The target is an MPN domain-containing protein from Lysobacter gilvus: MRSAPTIEVCWMPRGIQQDLEELARDWEPLEVGGVLAGYWNGQAAIVTDFVGPGNDAQHHRYTFVPDDEYHVDEIARLYRESNGATTYLGDWHTHPSGTARLSPLDKRTLRRIANAPEARCPDPLMVLFAGSGHRWGTQVFTLGATRSLLPRSIVPVELRIF

The starting binder is a nanobody, numbered sequentially along its chain: EVQLVESGGGLVQPGGSLRLSCAASGVTFSRYTMGWFRQAPGKGREFVATHTDTKKGARTNYADSVKGRFTISRDNAGNSVYLQMNSLRAEDTAVYYCLFLITNSGRIVRFAFYWGQGTQVTVSS

Predicted structure:
């Protein structure tokens, strides 16, 4: 196989899913977001931790600006405490009263993360929580298999809660 | 693209000292963590030390196994990191890798872990 295997499944602890839905509710009708961390295992992404928005984040109805210093501190801490086993998997954010579909900005962000050599993360996840109150749907996306001269397509990833 | 060059490794007797250096080039981001991990033969990577530059000042962290013996520092420009290793022990023998964790305030590059090629430290009688 010439290219690395495409990520097919994302394993997320129920507690993390519940915590993220609670954050989504706390910020309705504004967006909230953050980072997912864990490890890669073959074609699976295993979520072990999440990072919330941070106190200096900016929350808007249709966009979210993260607290970059908070995220850098928390990702560095997770990496240190795991001796390098826990790393960045991707981003999460919410679409209050919206759909679990990537916006054009979300798609551009995902492609730029994957295509930036500095990121060293060719298959980043984008995890969307869409809904309201106690009714949230979760959808996971990544980039599909490398194609010769064509851009990689954005594809769904099966979410498994454990 | 960020490139990292480590130097300063070598052979030293127990109780001796070494100073490792890591110079980064191609850094286009304003806030990042620099540090050191190490890997002994047949073992996984082990965290050694980090230095994080934040709005509230610098923050350092050390693995318990090196606290009090190793000191991490960073030059005024913030593009080089140093590890002063004192009271070296045989168990400090490893390849030492310089680490950068970067973020893009423009939200294009979220987080990237960069590793150099490593520099060998051997502590032997």
């Amino acid at each position: 196989m010439r290219s690395a295997p495409t990520i097919e499944v994302c394993w997320m602890p129920r507690g993390i899913q519940q915590d993220l839905e609670e954050l989504a509710r706390d910020w309705e009708p504004l967006e909230v977001g953050g980072v997912l961390a864990g490890y890669w295992n073959g074609q699976a992404a295993i979520v072990t931790d999440f990072v919330g928005p941070g106190n200096d984040a900016q929350h808007h109805r249709y966009t979210f600006v993260p607290d970059d210093e908070y995220h850098v501190d928390e990702i560095a801490r997770l990496y240190r405490e795991s001796n390098g086993a826990t790393t960045y998997l991707g981003d999460w954010h919410t679409h209050p009263s919206g759909t679990a579909r990537l916006s054009p900005l979300d798609k551009r962000t995902l492609r730029r993360i994957a295509n930036a050599p500095e990121a060293r993360c060719p298959d980043p996840l984008m995890v969307l929580f869409a809904g309201s109150g106690h009714r949230w749907g979760t959808q996971v996306f990544t980039l599909g298999a490398t194609r010769s001269l064509l851009p990689r397509s954005i594809v769904p990833v099966e979410l498994r809660i454990f | 693209e960020v490139q990292l060059v480590e130097s300063g490794g070598g052979l030293v007797q127990p109780g001796g000292s070494l100073r490792l250096s890591c110079a980064a080039s191609g850094v286009t981001f304003s806030r990042y963590t620099m540090g050191w991990f190490r890997q002994a033969p047949g073992k996984g990577r082990e965290f050694v030390a980090t230095h994080t530059d934040t709005k509230k000042g610098a923050r350092t962290n050390y693995a318990d196994s090196v606290k009090g013996r190793f000191t991490i520092s960073r030059d005024n420009a913030g593009n080089s990191v140093y590890l002063q290793m004192n009271s070296l022990r045989a168990e400090d023998t490893a390849v030492y890798y310089c680490l950068f964790l970067i973020t893009n305030s423009g939200r294009i590059v979220r987080f990237a872990f960069y590793w150099g090629q490593g520099t060998q430290v051997t502590v032997s009688s």

Every structure and outcome here is a computed prediction, and none is a laboratory measurement.

## Trial 1: S105N

What happens when S105N puts an amide in place of a hydroxyl in the binder's CDR3?

The change is predicted to impair binding. Neither the starting design nor the variant settles reliably on the target, so contacts cannot explain the difference. The start remains the working design.

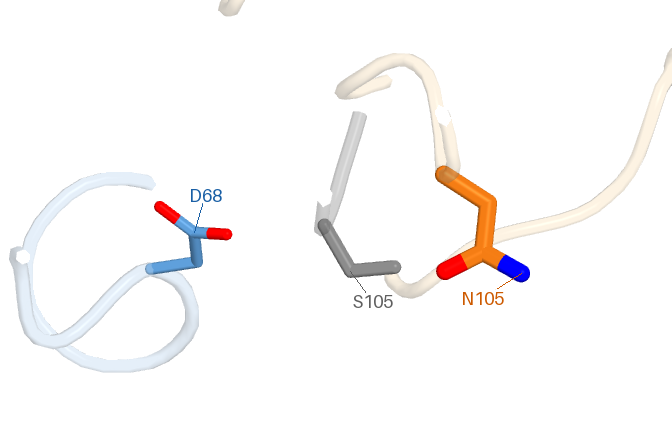
S105N near target D68, with the old side chain gray, the new one orange and target residues blue, as in all close-ups. Throughout, dashed lines are the polar contacts of just the one model drawn; the description keeps to bonds found in a majority of the models.

## Trial 2: F111P

How does the binder fare with F111P, further along CDR3?

Computed binding goes down, and the change is dropped. Proline removes an aromatic ring and restricts the backbone, but with the placement still uncertain, neither effect can be tied to a contact.

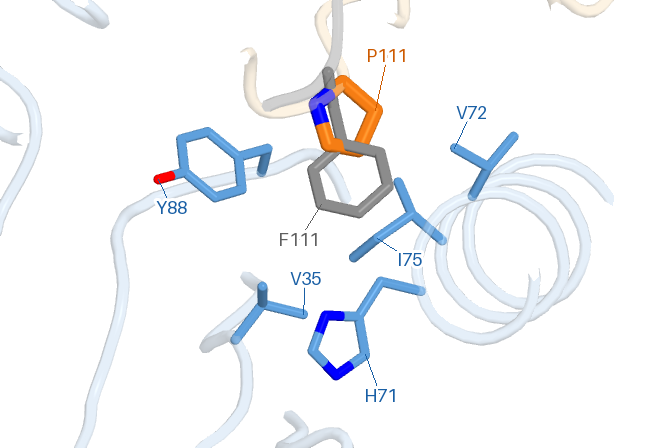
F111P with target V35, H71, V72, I75 and Y88.

## Trial 3: I108F and V109M

What comes of I108F and V109M, which enlarge neighboring hydrophobic residues in CDR3?

The pair is predicted to improve binding and enters the working design. A well-defined complex now appears. Binder F108 lies against target D91, H93 and T109, while binder M109 meets target P66, D68 and H71 and makes a backbone hydrogen bond to Y88. The larger side chains may help anchor the loop, though their contributions cannot be separated.

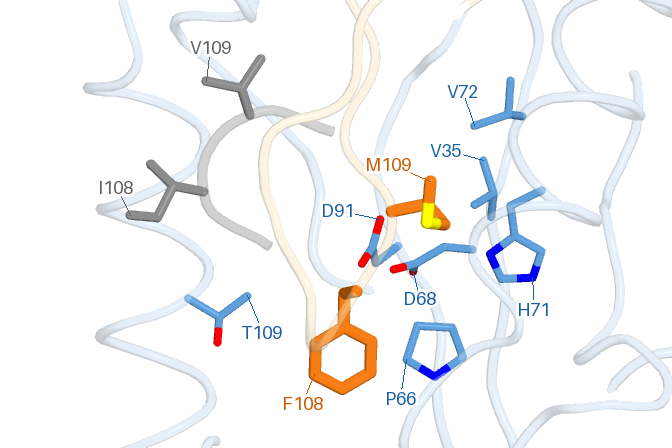
I108F and V109M, superimposed, with target P66, D68, H71, D91 and T109.

## Trial 4: R59S

What does R59S do in CDR2?

Computed binding falls, so arginine stays. Binder R59 forms a salt bridge with target D73, and with serine the complex loses its defined arrangement. Short and uncharged, serine probably cannot replace that link to an acidic helix.

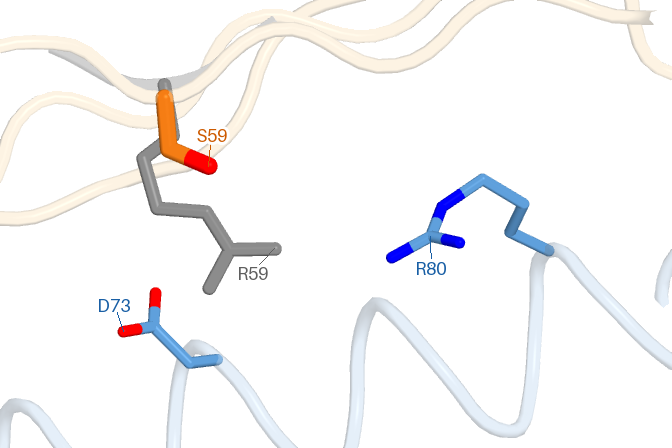
R59S with target D73 and R80.

## Trial 5: K55L

And K55L, which trades a CDR2 charge for a hydrophobic branch?

It is predicted to impair binding and is set aside. Binder K55 rests against target E69 and makes a backbone hydrogen bond to it, whereas the leucine variant has no dependable placement. Leucine also has a backbone, so the loss may reflect lysine's charge or flexibility beside the glutamate.

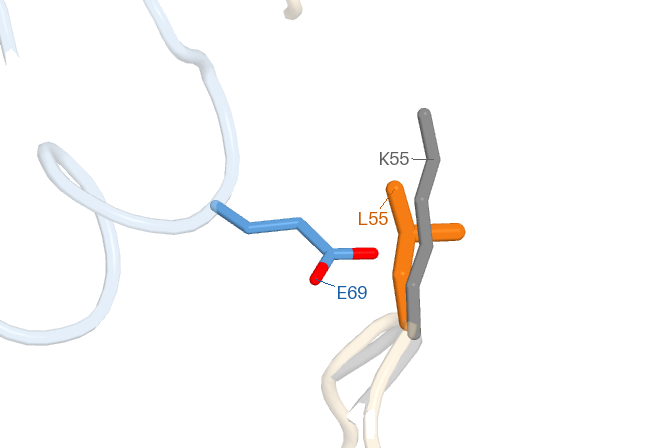
K55L, superimposed, beside target E69.

## Trial 6: T54G and A112E

What follows from combining T54G in CDR2 with A112E in CDR3?

Computed binding goes up, and both changes are kept. Binder G54 only grazes target E69, which threonine lay against, but binder K56 now contacts E69 and makes a backbone hydrogen bond to it. Glycine may let the loop adjust. Binder E112 meets target A119 as alanine did, while binder I102 and F111 lose touch with target E118 and V35, respectively. Neither change can take sole credit.

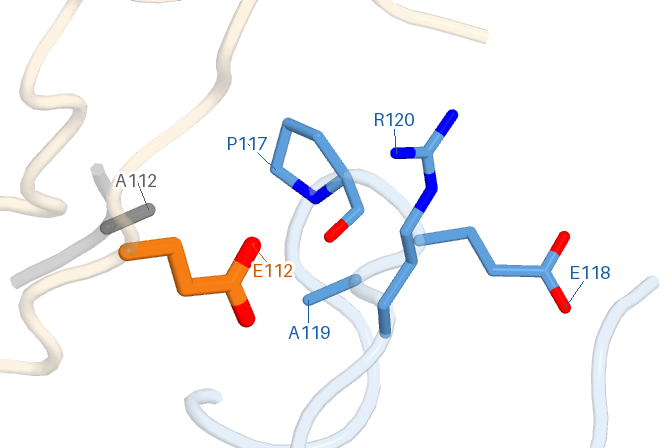
A112E with target P117, E118, A119 and R120.

## Trial 7: T33V

What is the effect of T33V, replacing a hydroxyl with a methyl in CDR1?

The swap is predicted to improve binding and joins the working design. Both side chains just brush target V72 and A76, so the contacts show no cause. Valine plausibly suits these nonpolar neighbors better.

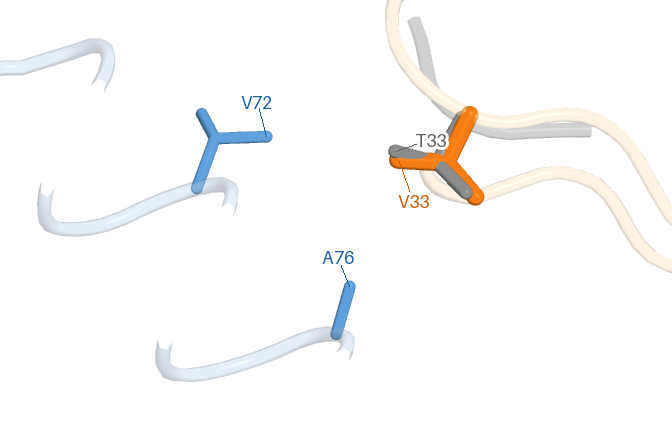
T33V with target V72 and A76.

## Trial 8: M109P

How does CDR3 respond to M109P?

Computed binding rises, and proline is carried forward. Binder M109, by now lying against target I113 and P124, gives way to a ring that meets R120 and P124. Binder V33 settles against target A76, and binder L101 against V72 and I75. Binder K56 loses its close fit with target E69, and binder W115 its hydrogen bond to target Y79. Proline may hold the loop in a shape that fits the target's nonpolar helix face.

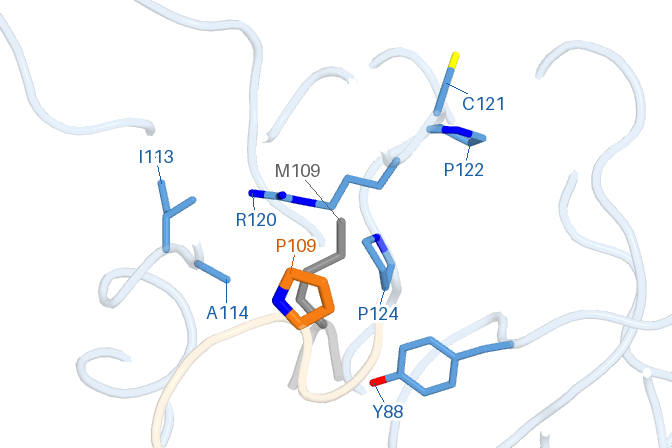
M109P with target Y88, I113, R120 and P124.

## Trial 9: G54P and P109G

What if G54P in CDR2 and P109G in CDR3 exchange the positions of a glycine and a proline?

Computed binding drops sharply, and neither is kept. Binder P54 skims target E69 as glycine did, but binder K56 loses its backbone hydrogen bond there. Binder G109 makes only glancing contact with target Y88, I113 and P124, without proline's fit against R120. Binder T103 and N104 also leave target D68 and A114, respectively. Stiffening CDR2, loosening CDR3 or both could be responsible.

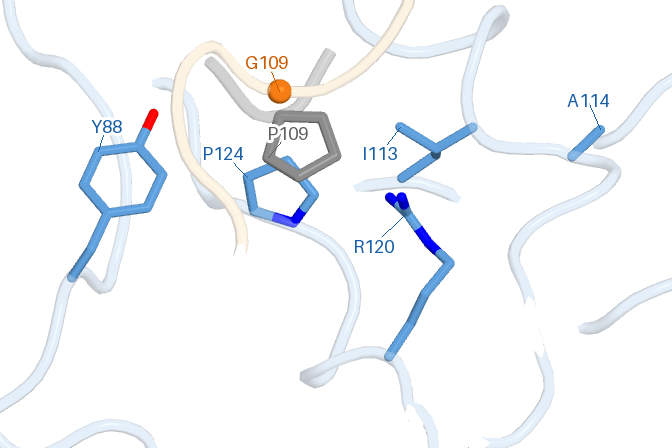
P109G with target Y88, I113, R120 and P124.

## Trial 10: N104T and F111L

Where do N104T and F111L, both in CDR3, take the design?

Together they are predicted to impair binding, and the working design stands. Binder T104 lacks asparagine's contact with target A114, while binder L111 reaches the same target residues as phenylalanine: H71, V72, I75 and Y88. Binder R107 also leaves target A114, and binder F108 loses its backbone hydrogen bond with target R112. The grip on that target loop seems to loosen, through either change or both.

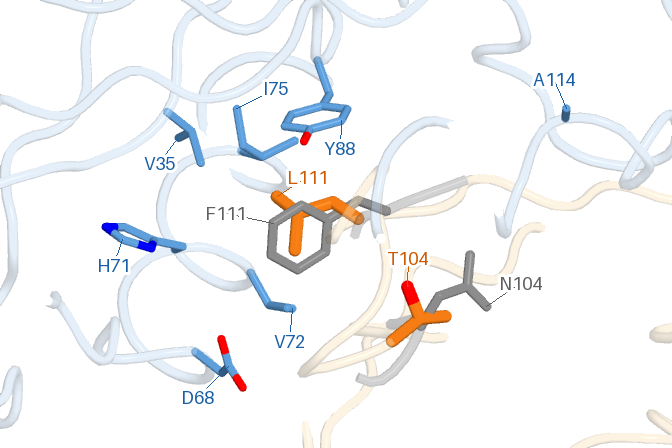
N104T and F111L with target H71, V72, I75, Y88 and A114.

## Trial 11: F108V

What does a smaller CDR3 side chain, F108V, bring?

Computed binding declines, so phenylalanine remains. Binder F108 sits against target L110, P124 and L143, with its backbone hydrogen bonded to those of R112 and A114. Valine keeps L110 and P124 and adds target T109, but loses L143 and those bonds. Binder T103 shifts from target D68 to V72. The phenyl ring probably seats the loop in a way valine cannot.

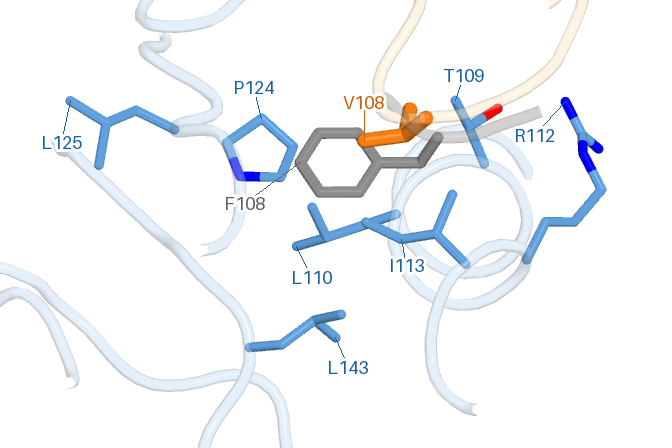
F108V with target T109, L110, R112, P124 and L143.

## Trial 12: F111Y

What difference does the added hydroxyl of F111Y make in CDR3?

It is predicted to impair binding and is discarded. Tyrosine keeps phenylalanine's target neighbors, H71, V72, I75 and Y88, but binder L101, T103 and R110 lose their close contacts with target I75, D68 and H71, respectively. Binder K56 regains its fit with target E69, and binder W115 its bond to Y79, without making up the loss. The hydroxyl may nudge CDR3 out of a snug, largely nonpolar site.

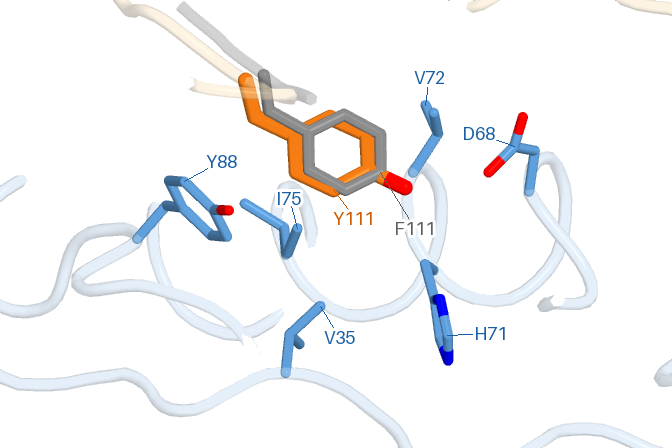
F111Y with target D68, H71, V72, I75 and Y88.

## Trial 13: E112M and Y114R

How do E112M and Y114R, making the end of CDR3 more positive, turn out?

They are predicted to impair binding severely, and both are dropped. Binder E112 has a salt bridge with target R120 in the working design, whereas methionine finds no lasting partner. Binder Y114 only brushes target N115, A116 and A119, but arginine lies against R120, putting like charges together. Binder L101 also loses target V72 and I75. The charge mismatch is a likely cause, although neither change is tested alone.

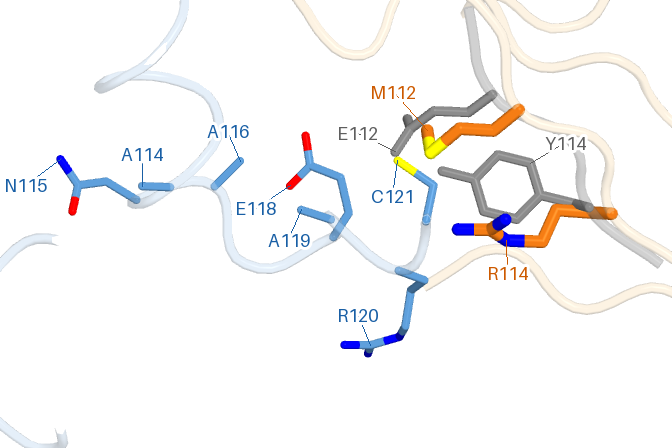
E112M and Y114R with target N115, A116, A119 and R120.

## Trial 14: F108Y

What about F108Y, which gives this CDR3 ring a hydroxyl?

Computed binding goes down, leaving F108 in place. Tyrosine keeps target L110 and P124, adds D91, T109 and M126, and hydrogen bonds with the backbones of T109 and L125. Like valine, however, it gives up target L143 and the backbone bonds to R112 and A114. Binder N104 and R107 also leave A114. The new contacts seem to come at the cost of the loop's seating.

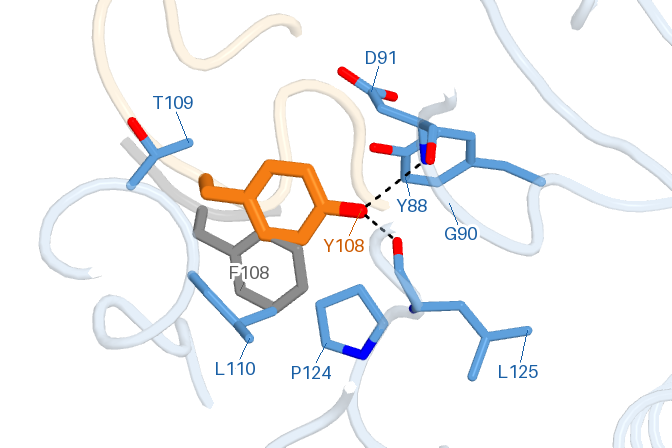
F108Y with target D91, T109, L110, P124 and L125.

## Trial 15: R31L and F108Y

What happens when R31L in CDR1 accompanies F108Y?

This pair is predicted to impair binding and is not adopted. Neither residue at binder position 31 holds a target contact. Binder Y108 again loses target L143 and the backbone bonds to R112 and A114, this time without new hydrogen bonds of its own. Tyrosine alone may account for the decline, leaving the effect of R31L unclear.

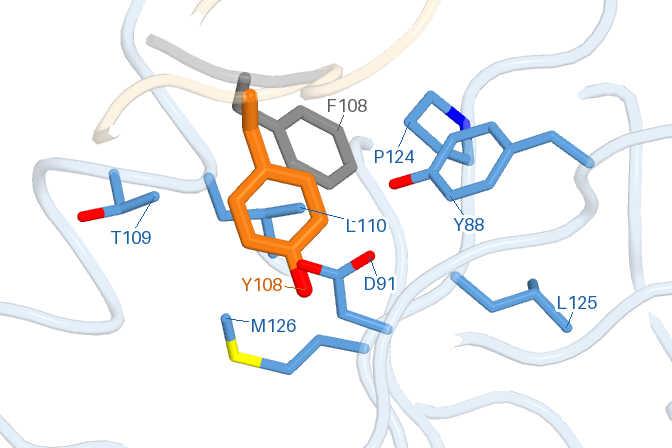
F108Y with target D91, T109, L110, P124 and M126.

## Trial 16: K55Y and S105Y

What results from placing tyrosines in CDR2 and CDR3 with K55Y and S105Y?

Computed binding falls steeply, and the working design is unchanged. Binder K55 makes a backbone hydrogen bond to target E69, and binder S105 a hydrogen bond to D68. With the tyrosines, no reliable arrangement remains. Bulky rings may fit poorly at this acidic patch, though the blame cannot be divided.

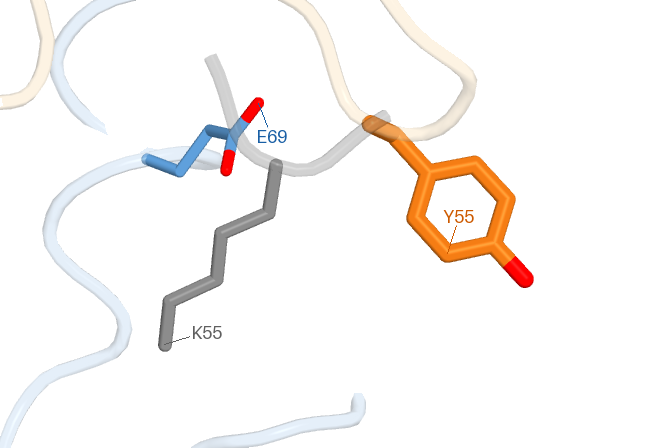
K55Y, superimposed, beside target E69.

## What the target asks of a binder

Which design comes out best?

It is the one from trial 8, carrying T33V, T54G, I108F, V109P and A112E, with a confidently modelled interface and far better predicted binding than the start: EVQLVESGGGLVQPGGSLRLSCAASGVTFSRYVMGWFRQAPGKGREFVATHTDGKKGARTNYADSVKGRFTISRDNAGNSVYLQMNSLRAEDTAVYYCLFLITNSGRFPRFEFYWGQGTQVTVSS

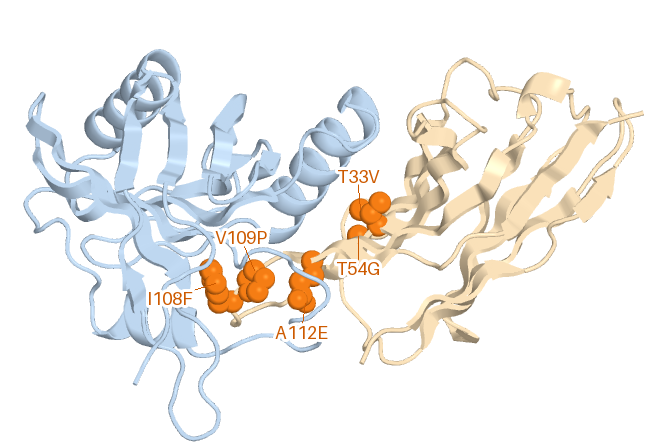
The final complex, with the target pale blue, the binder pale orange and side chains that differ from the start as orange spheres.

What do the predictions favor?

At the target's acidic patch, they favor basic and small polar partners: binder K55 and K56 at E69, R59 pairing with E69 and D73, S105 at D68, and R110 pairing with D68 and D91. The target's nonpolar helix face, V72, I75 and A76, suits binder V33, L101 and F111. Binder F37, L99, F113 and W115 cover target Y79, and binder F47, T50 and N61 meet R80, though these positions are untested.

Around target L110, P124 and L143, the predictions favor phenylalanine at binder 108, its backbone bonded to target R112 and A114, followed by proline at 109. Glutamate at binder 112 complements target R120, and the best design keeps a flexible glycine at binder 54.

The predictions argue against tyrosine at binder 108 or 111, valine at 108, and replacing K55 or R59 with the uncharged residues tried. Evidence from paired changes also cautions against swapping the glycine and proline, or bringing positive charge toward target R120.